# Shaping an antibody against a galactosyldiacylglycerol synthase

The starting design is an antibody Fv whose loops rest on an acidic face of galactosyldiacylglycerol synthase from unclassified Acidobacteriota, possibly one domain of that protein. Every structure here, and every gain, loss or tie, is a computational estimate rather than a measurement.

Target: MIKLYDNENENEVGIISEAQLDVLVEELADESLDEYTYNINPKVISYLEGSGADSDLITLLRRALGSRTSMELRYEPD

Starting design: VH: QVQLQESGPGLVKPSETLSLTCTVSGYSDSYLISWNWIRQPFGKGLEWMGYINLKGNTHFNPSLKNRVTISRDTSKNQFSLKLSSVTAADTAVYYCARFHPVLGLDYWGQGTTVTVSS VL: DIQMTQSPSSLSASVGDRVTITCRASQDVGNFLNWYQQKPGKAPKLLIYYASHLASGVPSRFSGSGSGTDYTFTISSLQPEDIATYFCQQSRFSDLTFGGGTKLEIK

Structure prediction before any mutation:
């Protein structure tokens, strides 16, 4: 399993599977800040949803973003 | 389980192109994974040469000054290394390896020795 | 370019000794630091990933620690089969950089 963190406040966002992470890596290569860090905004989340990302992942990302216009997430081993 | 095996000529003449192939078995496609070439001159350290991923994106060690090409043949579960304009300094054991961003280089081939000699 | 400085370059120790090898990165690698064992004539084998996590099937006498730029690899009680060269390697940046290696011999 993979831990997701909000890089701006250091809060743990949640635990995701390698399959869920693979969707992020596949769809967000252009949004990557480095090997482990991704910039996420509402358009990115909508794009992922339209590309068939599972609903649990989408819910987790929207909850983490909240009212912000963007967030910076990183992943690391659990 | 993932297995990797290097193949190619063990002897290459100076100024020619070194060409190796890595055959991969026992894996599922993943965008997390990259396929890497690493070399080791006898009695010396390991030098990362570059990778290719599932999307075909490549990244190469800048110190090799664009002499490196890595390509992938998905129909044969193979990826290949070409190193142009070789010299004796390129004599080494060449490894192919899988990189996982969480685990690092978790599966390696057995290595193949390439000698650059007149 | 990130540089990985590994020390010592060679080490001789007796069976049962505690062995410590250090690795220093020229930049913060955020615990994306791995350790490999290479026995003579063999490919490297992953022992430790993410600074301190044991790879599957690795004996508990092997351990890793550290953060930022300074990392340590330890064998708590050296065994005869631990004769090898040990390498650290950073994976924080896409240029996967190895340390120079530490050749470990039994005294």
């Amino acid at each position: 399993m993979i831990k997701l963190y909000d890089n701006e406040n250091e809060n743990e966002v949640g635990i995701i599977s390698e399959a869920q992470l693979d969707v992020l890596v596949e769809e967000l290569a252009d949004e990557s800040l480095d090997e482990y860090t991704y910039n996420i905004n509402p358009k990115v989340i909508s794009y992922l949803e339209g590309s068939g990302a599972d609903s649990d992942l989408i819910t987790l990302l929207r909850r983490a973003l909240g009212s912000r216009t963007s967030m910076e997430l990183r992943y690391e081993p659990d | 389980q993932v297995q990797l095996q290097e193949s190619g000529p063990g002897l290459v003449k100076p100024s020619e192109t070194l060409s190796l192939t890595c055959t991969v078995s026992g894996y599922s496609d993943s965008y997390l994974i990259s396929w890497n070439w690493i070399r080791q001159p006898f009695g010396k350290g390991l030098e990362w040469m570059g990778y290719i991923n599932l999307k075909g994106n490549t990244h190469f060690n800048p110190s090799l000054k664009n002499r490196v090409t890595i390509s992938r043949d998905t129909s044969k579960n193979q990826f290949s290394l070409k190193l142009s304009s070789v010299t004796a300094a390129d004599t080494a054991v060449y490894y192919c390896a899988r990189f996982h961003p969480v685990l690092g280089l978790d599966y390696w081939g057995q290595g193949t020795t390439v000698t650059v000699s007149s | 370019d990130i540089q990985m400085t590994q020390s010592p370059s060679s080490l001789s120790a007796s069976v049962g000794d505690r062995v410590t090898i250090t690795c220093r990165a020229s930049q913060d690698v955020g615990n994306f630091l791995n350790w490999y064992q290479q026995k003579p004539g063999k490919a490297p084998k992953l022992l430790i990933y993410y600074a301190s996590h044991l790879a599957s099937g690795v004996p508990s006498r092997f351990s890793g620690s550290g953060s930022g730029t300074d990392y340590t690899f330890t064998i708590s009680s050296l065994q005869p089969e631990d004769i090898a060269t040990y390498f650290c390697q950073q994976s924080r940046f896409s240029d996967l950089t190895f340390g120079g290696g530490t050749k470990l011999e039994i005294k």

The prefixes H: and L: mark the binder's heavy and light chains, and unprefixed residues belong to the target. Numbering runs sequentially along each chain.

In the first heavy loop, H:Ser30, H:Tyr31 and H:Leu32 meet a helical stretch around Asp22. In the third, H:His100 hydrogen-bonds to Glu18, while H:Pro101 and H:Val102 cover Ile2, Tyr36, Tyr75 and Pro77. The light chain reaches Asp34 and Tyr36 in a loop, and Glu76 and Pro77 in a strand. Each trial modifies the template, meaning the best design so far.

## 1. H:Y31L and L:F32W

H:Tyr31 hydrogen-bonds to Glu26 and, through its backbone, to Asp22, while L:Phe32 rests on Tyr36. How do H:Y31L and L:F32W alter recognition of the target?

Predicted recognition is about the same, so the template stays. The tryptophan spans Tyr36, Glu76 and Pro77, but the leucine only lies against Asp22, without either bond. Light-chain gains may offset heavy-chain losses.

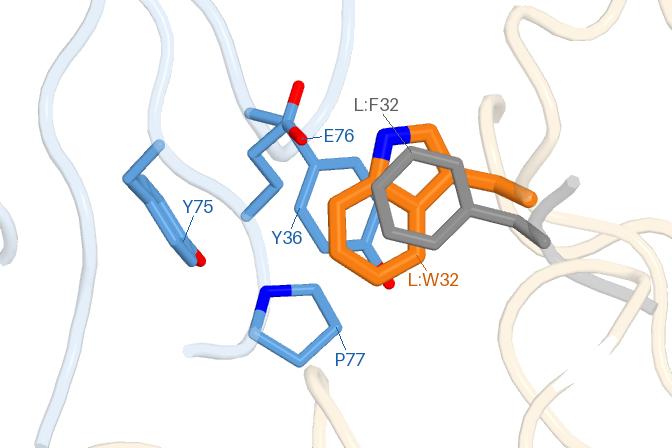
L:F32W is shown beside Tyr36, Glu76 and Pro77, with the old side chain gray, the new one orange and target residues blue. Only one of the repeated predictions is pictured each time, with dashes for its possible hydrogen bonds; the text goes by what most predictions agree on, which may be fewer bonds.

## 2. H:Y31R and L:S91Q

H:Tyr31 holds Asp22 and Glu26, and the backbone of L:Ser91 bonds to Tyr36. Do H:Y31R and L:S91Q make the modelled binder stickier?

No, it is predicted to be less sticky. Arginine might seem suited to an acidic helix, but the variant cannot be placed reliably, so contacts offer no explanation.

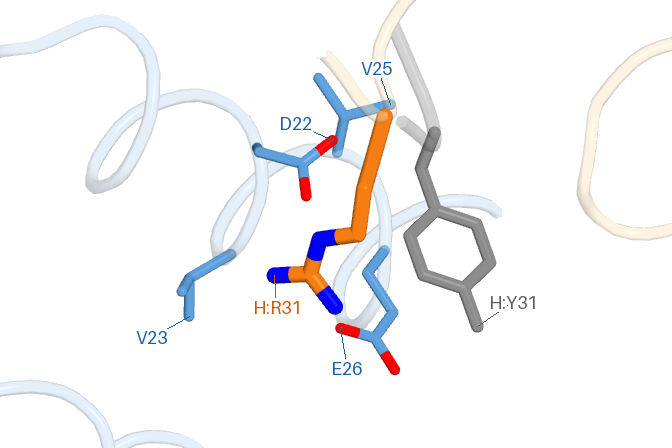
H:Y31R is laid onto the template's pose near Asp22, Val25 and Glu26.

## 3. H:S30Y and L:F32R

H:Ser30 hydrogen-bonds to Asp22, and L:Phe32 leans on Tyr36. Does the variant with H:S30Y and L:F32R lose or gain predicted affinity?

Neither, and the template stands. The arginine keeps the Tyr36 contact and bonds to the Tyr75 backbone, but approaches the like-charged Arg74. The new tyrosine only grazes Asp22, and H:Tyr31 loses both its hydrogen bonds. These effects plausibly cancel.

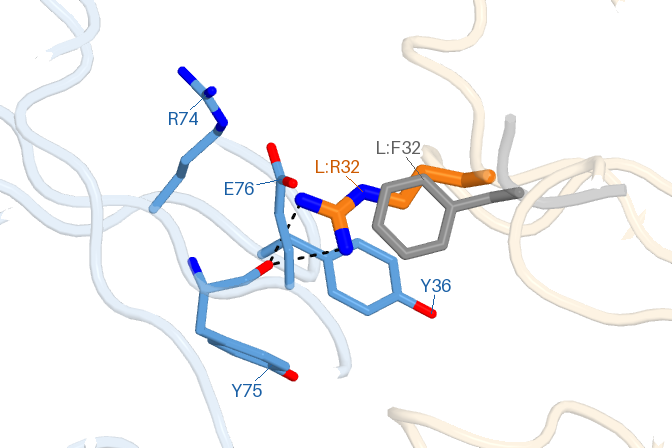
L:F32R is shown with Tyr36, Arg74 and Tyr75.

## 4. H:Y31R and L:F32M

H:Tyr31 still meets Asp22 and Glu26, and L:Phe32 meets Tyr36. Do H:Y31R and L:F32M reduce computed affinity?

Yes, computed affinity falls, again without a trustworthy pose. Both variants carrying H:Arg31 fare worse, which casts suspicion on it, although it is never tested alone.

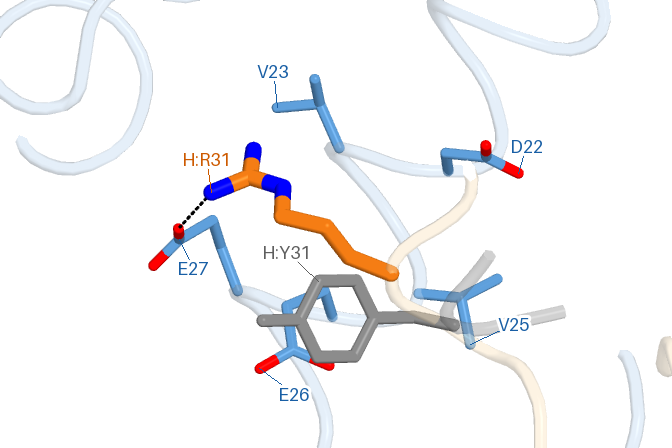
H:Y31R is shown near Asp22, Glu26 and Glu27.

## 5. H:P101I and L:F32P

H:Pro101 sits against Tyr75 and shares Tyr36 with L:Phe32. How do H:P101I and L:F32P change recognition?

Predicted recognition improves, and this becomes the template. The isoleucine contacts Glu35 and Tyr75 while keeping a backbone bond to Tyr36. The new proline still meets Tyr36, now joined by L:Tyr50. Two light-chain hydrogen bonds disappear, so better packing is the likelier reason.

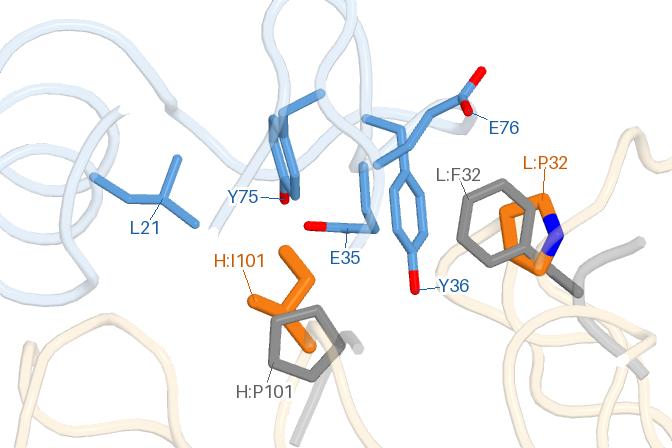
H:P101I and L:F32P are shown around Glu35, Tyr36 and Tyr75.

## 6. H:Y51M, H:F99N, L:Y50N and L:F93V

L:Tyr50 covers Tyr36, Glu76 and Pro77, and L:Phe93 covers Leu33 and Asp34. H:Tyr51 and H:Phe99 hardly reach the target. Do H:Y51M, H:F99N, L:Y50N and L:F93V make the modelled binder stickier?

No, it comes out less sticky in the prediction. Neither new heavy-chain residue makes a lasting contact, L:Asn50 keeps only Pro77, and L:Val93 just brushes Glu35. Removing four aromatic rings probably sacrifices too much contact surface.

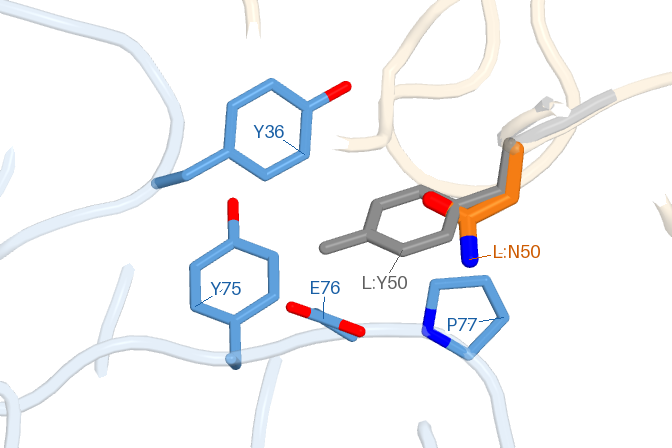
L:Y50N is shown beside Tyr36, Glu76 and Pro77.

## 7. L:Y50W and L:S94N

L:Tyr50 lies across Tyr36, Glu76 and Pro77, while L:Ser94 skims Ser32, Leu33 and Glu35. Is predicted affinity lost or gained with L:Y50W and L:S94N?

Predicted affinity rises, and both substitutions join the template. The tryptophan adds Tyr75 to the old contacts, and the asparagine settles against Asp34 with a backbone hydrogen bond. The broader ring and new loop contact apparently outweigh a lost salt bridge between L:Arg92 and Asp34.

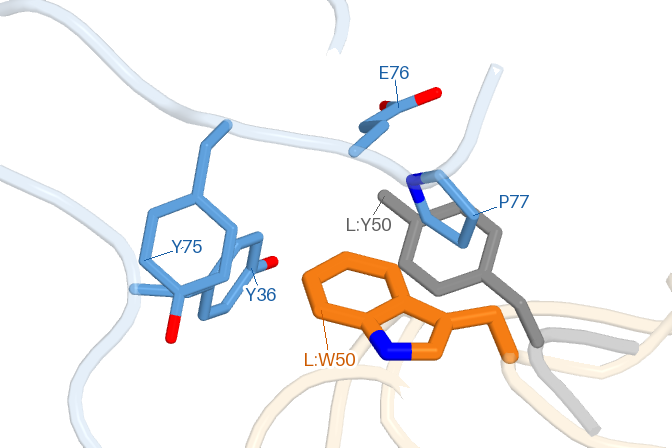
L:Y50W is shown with Tyr36, Tyr75, Glu76 and Pro77.

## 8. H:L54Y and L:W50Y

H:Leu54 has no stable partner on the target, whereas L:Trp50 touches Tyr36 and Tyr75 through Pro77. Do H:L54Y and L:W50Y reduce computed affinity?

Yes, the computed drop is large. H:Tyr54 finds no partner either, L:Tyr50 misses Tyr75, and L:Asn31 loses its bond to Glu76. This points to the removal of tryptophan, though an indirect effect of H:L54Y remains possible.

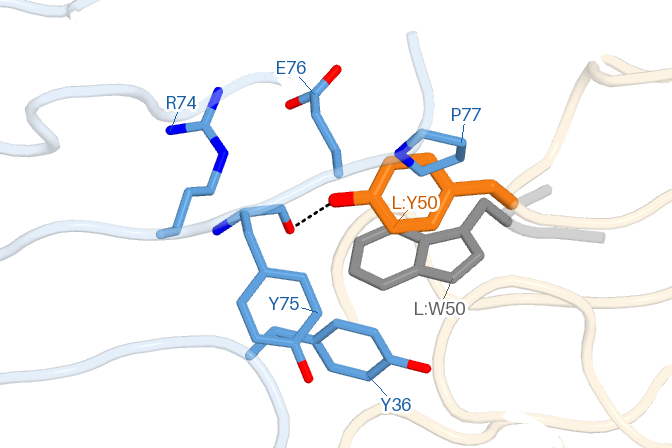
L:W50Y is shown with Tyr36 and Arg74 through Pro77.

## 9. H:H100S, H:I101P, L:W50Y and L:F93Y

H:His100 bonds to Glu18, H:Ile101 contacts Leu33 and Tyr75, L:Trp50 covers Tyr36 and the strand, and L:Phe93 grazes Asp34. How do H:H100S, H:I101P, L:W50Y and L:F93Y affect recognition?

Predicted recognition worsens greatly, leaving no dependable pose to inspect. Undoing parts of two earlier gains while removing the histidine may be responsible, but the effects cannot be separated.

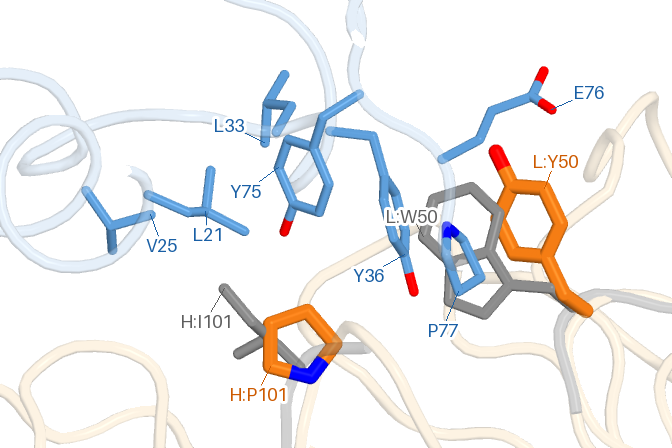
L:W50Y and H:I101P are shown among Leu33, Tyr36, Tyr75 and Pro77.

## 10. H:S34Y, H:Y51F, H:F99L and L:R92Y

H:Ser34 and H:Tyr51 only brush the loop at Leu33, H:Phe99 lacks a consistent contact, and L:Arg92 rests on Tyr36. Do H:S34Y, H:Y51F, H:F99L and L:R92Y make the modelled binder stickier?

Yes, it is predicted to be stickier, and all four enter the template. The three new heavy-chain side chains gather around Leu33, whose backbone gains a bond from L:Asn94. L:Tyr92 scarcely reaches Asp34. Enclosing the leucine in a hydrophobic pocket is a likely reason, with credit belonging to the group.

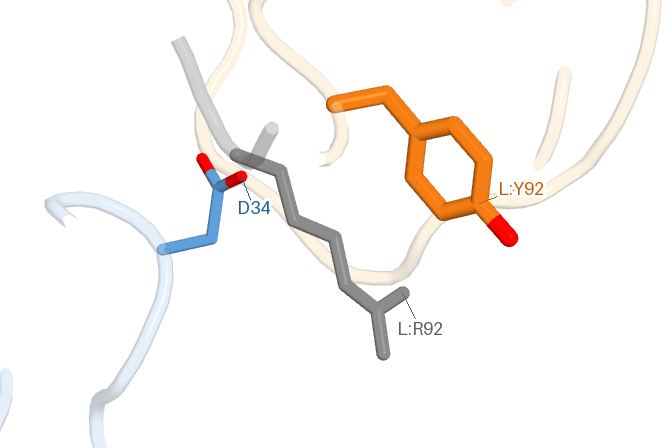
L:R92Y is shown near Asp34, with the old binder laid onto the new pose.

## 11. H:Y31T, H:Y34F, L:N31R and L:Y92E

H:Tyr31 now lies along Asp22, Val25 and Glu26. H:Tyr34 meets Leu33, L:Asn31 meets Tyr36, and L:Tyr92 skims Asp34. Do H:Y31T, H:Y34F, L:N31R and L:Y92E bring a loss or a gain in predicted affinity?

They bring a predicted loss. Yet the threonine adds bonds to Asp22, the phenylalanine keeps Leu33, and the arginine bonds to Tyr75 and the Leu33 backbone. The contacts explain little, although placing glutamate near Asp34 and losing the contact between L:Pro32 and Tyr36 may hurt.

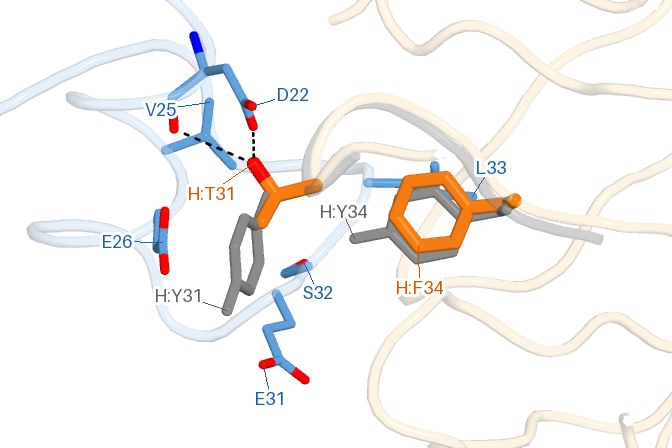
H:Y31T and H:Y34F are shown with Asp22, Val25, Glu26 and Leu33.

## 12. H:S28V and H:H100N

H:Ser28 makes no lasting target contact, while H:His100 hydrogen-bonds to Glu18. Do H:S28V and H:H100N reduce modelled affinity?

Yes, modelled affinity decreases. The valine finds no partner, and the asparagine only brushes Glu18, perhaps being too short to preserve the bond.

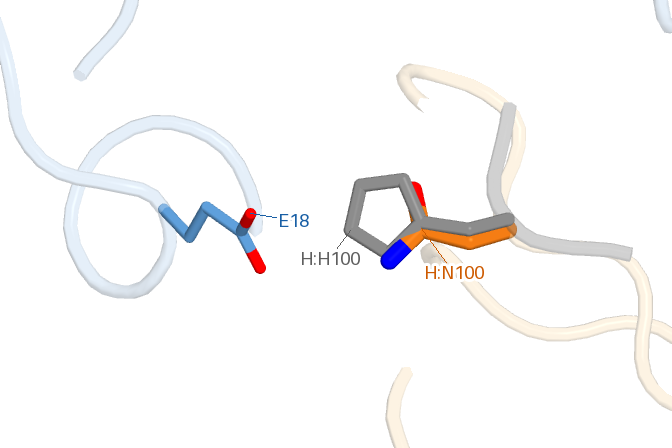
H:H100N is shown beside Glu18.

## 13. H:H100N and H:L105F

H:His100 holds Glu18 in the template, and H:Leu105 has no regular contact with the target. How does pairing H:H100N with H:L105F alter recognition?

Predicted recognition worsens. Neither new residue engages the target steadily. Two different pairings now lose the Glu18 bond and fare worse, suggesting that it matters.

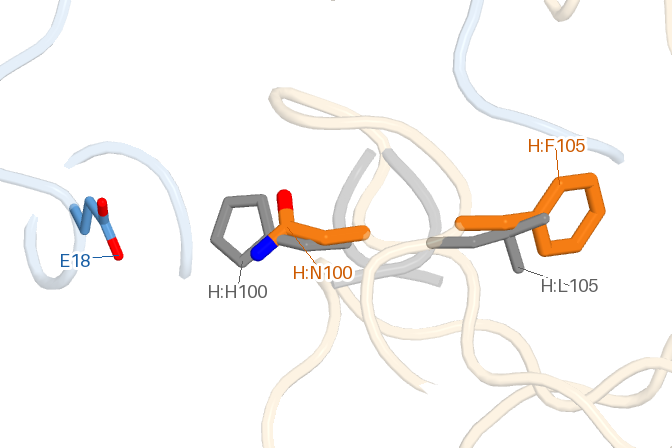
H:H100N and H:L105F are shown with Glu18.

## 14. H:Y31Q and L:S91A

H:Tyr31 covers Asp22, Val25 and Glu26, and L:Ser91 now hydrogen-bonds to Asp34. Do H:Y31Q and L:S91A make the modelled binder stickier?

No, it is expected to be less sticky. Glutamine keeps the same helix contacts, but alanine has no hydroxyl to offer Asp34, and L:Pro32 slips off Tyr36. The light-chain losses are a plausible cause, though the missing aromatic ring may also count.

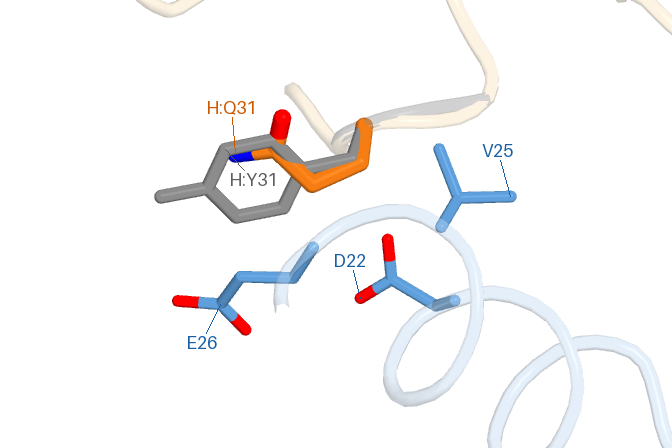
H:Y31Q is shown against Asp22, Val25 and Glu26.

## 15. H:S30E and H:L32R

H:Ser30 grazes Asp22, while H:Leu32 nestles among Glu18, Leu21, Asp22 and Val25. Does the variant with H:S30E and H:L32R lose or gain predicted affinity?

It suffers a large predicted loss. The arginine forms salt bridges with Glu18 and Asp22 but abandons Leu21 and Val25, and the glutamate brings negative charge near Asp22. The new charge pairs seem a poor exchange for hydrophobic packing.

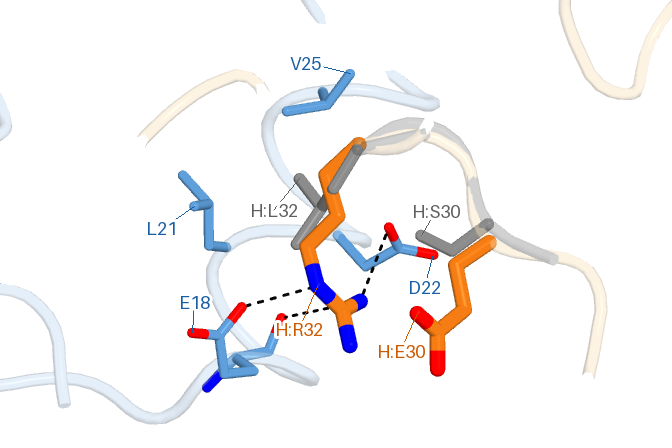
H:L32R and H:S30E are shown with Glu18, Leu21, Asp22 and Val25.

## What this target wants

The best design is the template from trial 10, carrying H:S34Y, H:Y51F, H:F99L, H:P101I, L:F32P, L:Y50W, L:R92Y and L:S94N. It is predicted to be far better than the start, with moderate confidence in its modelled interface.

Final design: VH: QVQLQESGPGLVKPSETLSLTCTVSGYSDSYLIYWNWIRQPFGKGLEWMGFINLKGNTHFNPSLKNRVTISRDTSKNQFSLKLSSVTAADTAVYYCARLHIVLGLDYWGQGTTVTVSS VL: DIQMTQSPSSLSASVGDRVTITCRASQDVGNPLNWYQQKPGKAPKLLIYWASHLASGVPSRFSGSGSGTDYTFTISSLQPEDIATYFCQQSYFNDLTFGGGTKLEIK

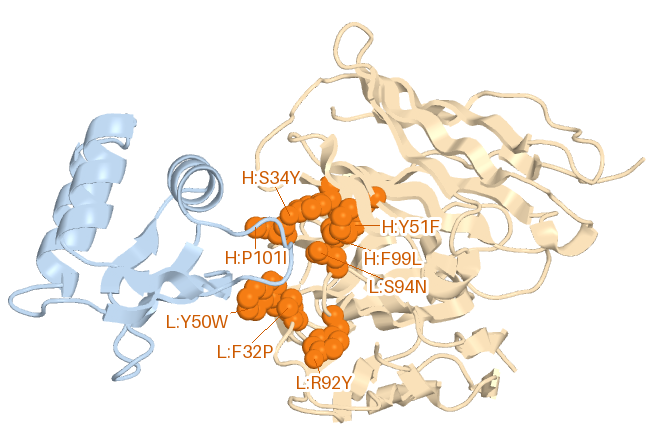
The final complex is shown with the target pale blue, the binder pale orange and side chains that differ from the start as orange spheres.

Although this face is acidic, the predictions favor covering its nonpolar patches. That means leucine at H:32 against Leu21 and Val25, a pocket of H:Tyr34, H:Phe51 and H:Leu99 around Leu33, and a broad tryptophan ring at L:50 across Tyr36 and Tyr75 through Pro77. H:Ile101 and L:Pro32 are favored as a pair, while the unaltered H:Val102 covers Ile2 and Pro77.

The predictions also favor well-placed hydrogen bonds: H:His100 to Glu18, L:Ser91 to Asp34, and L:Asn94 to Leu33 and Asp34. Tyrosine remains a sound choice at H:31, where no variant replacing it comes out ahead.

They disfavor designs with arginine at H:31 or H:32, smaller side chains at L:50 or H:100, or new glutamates beside Asp22 or Asp34. Because substitutions always come in groups here, each preference for a single position remains an inference.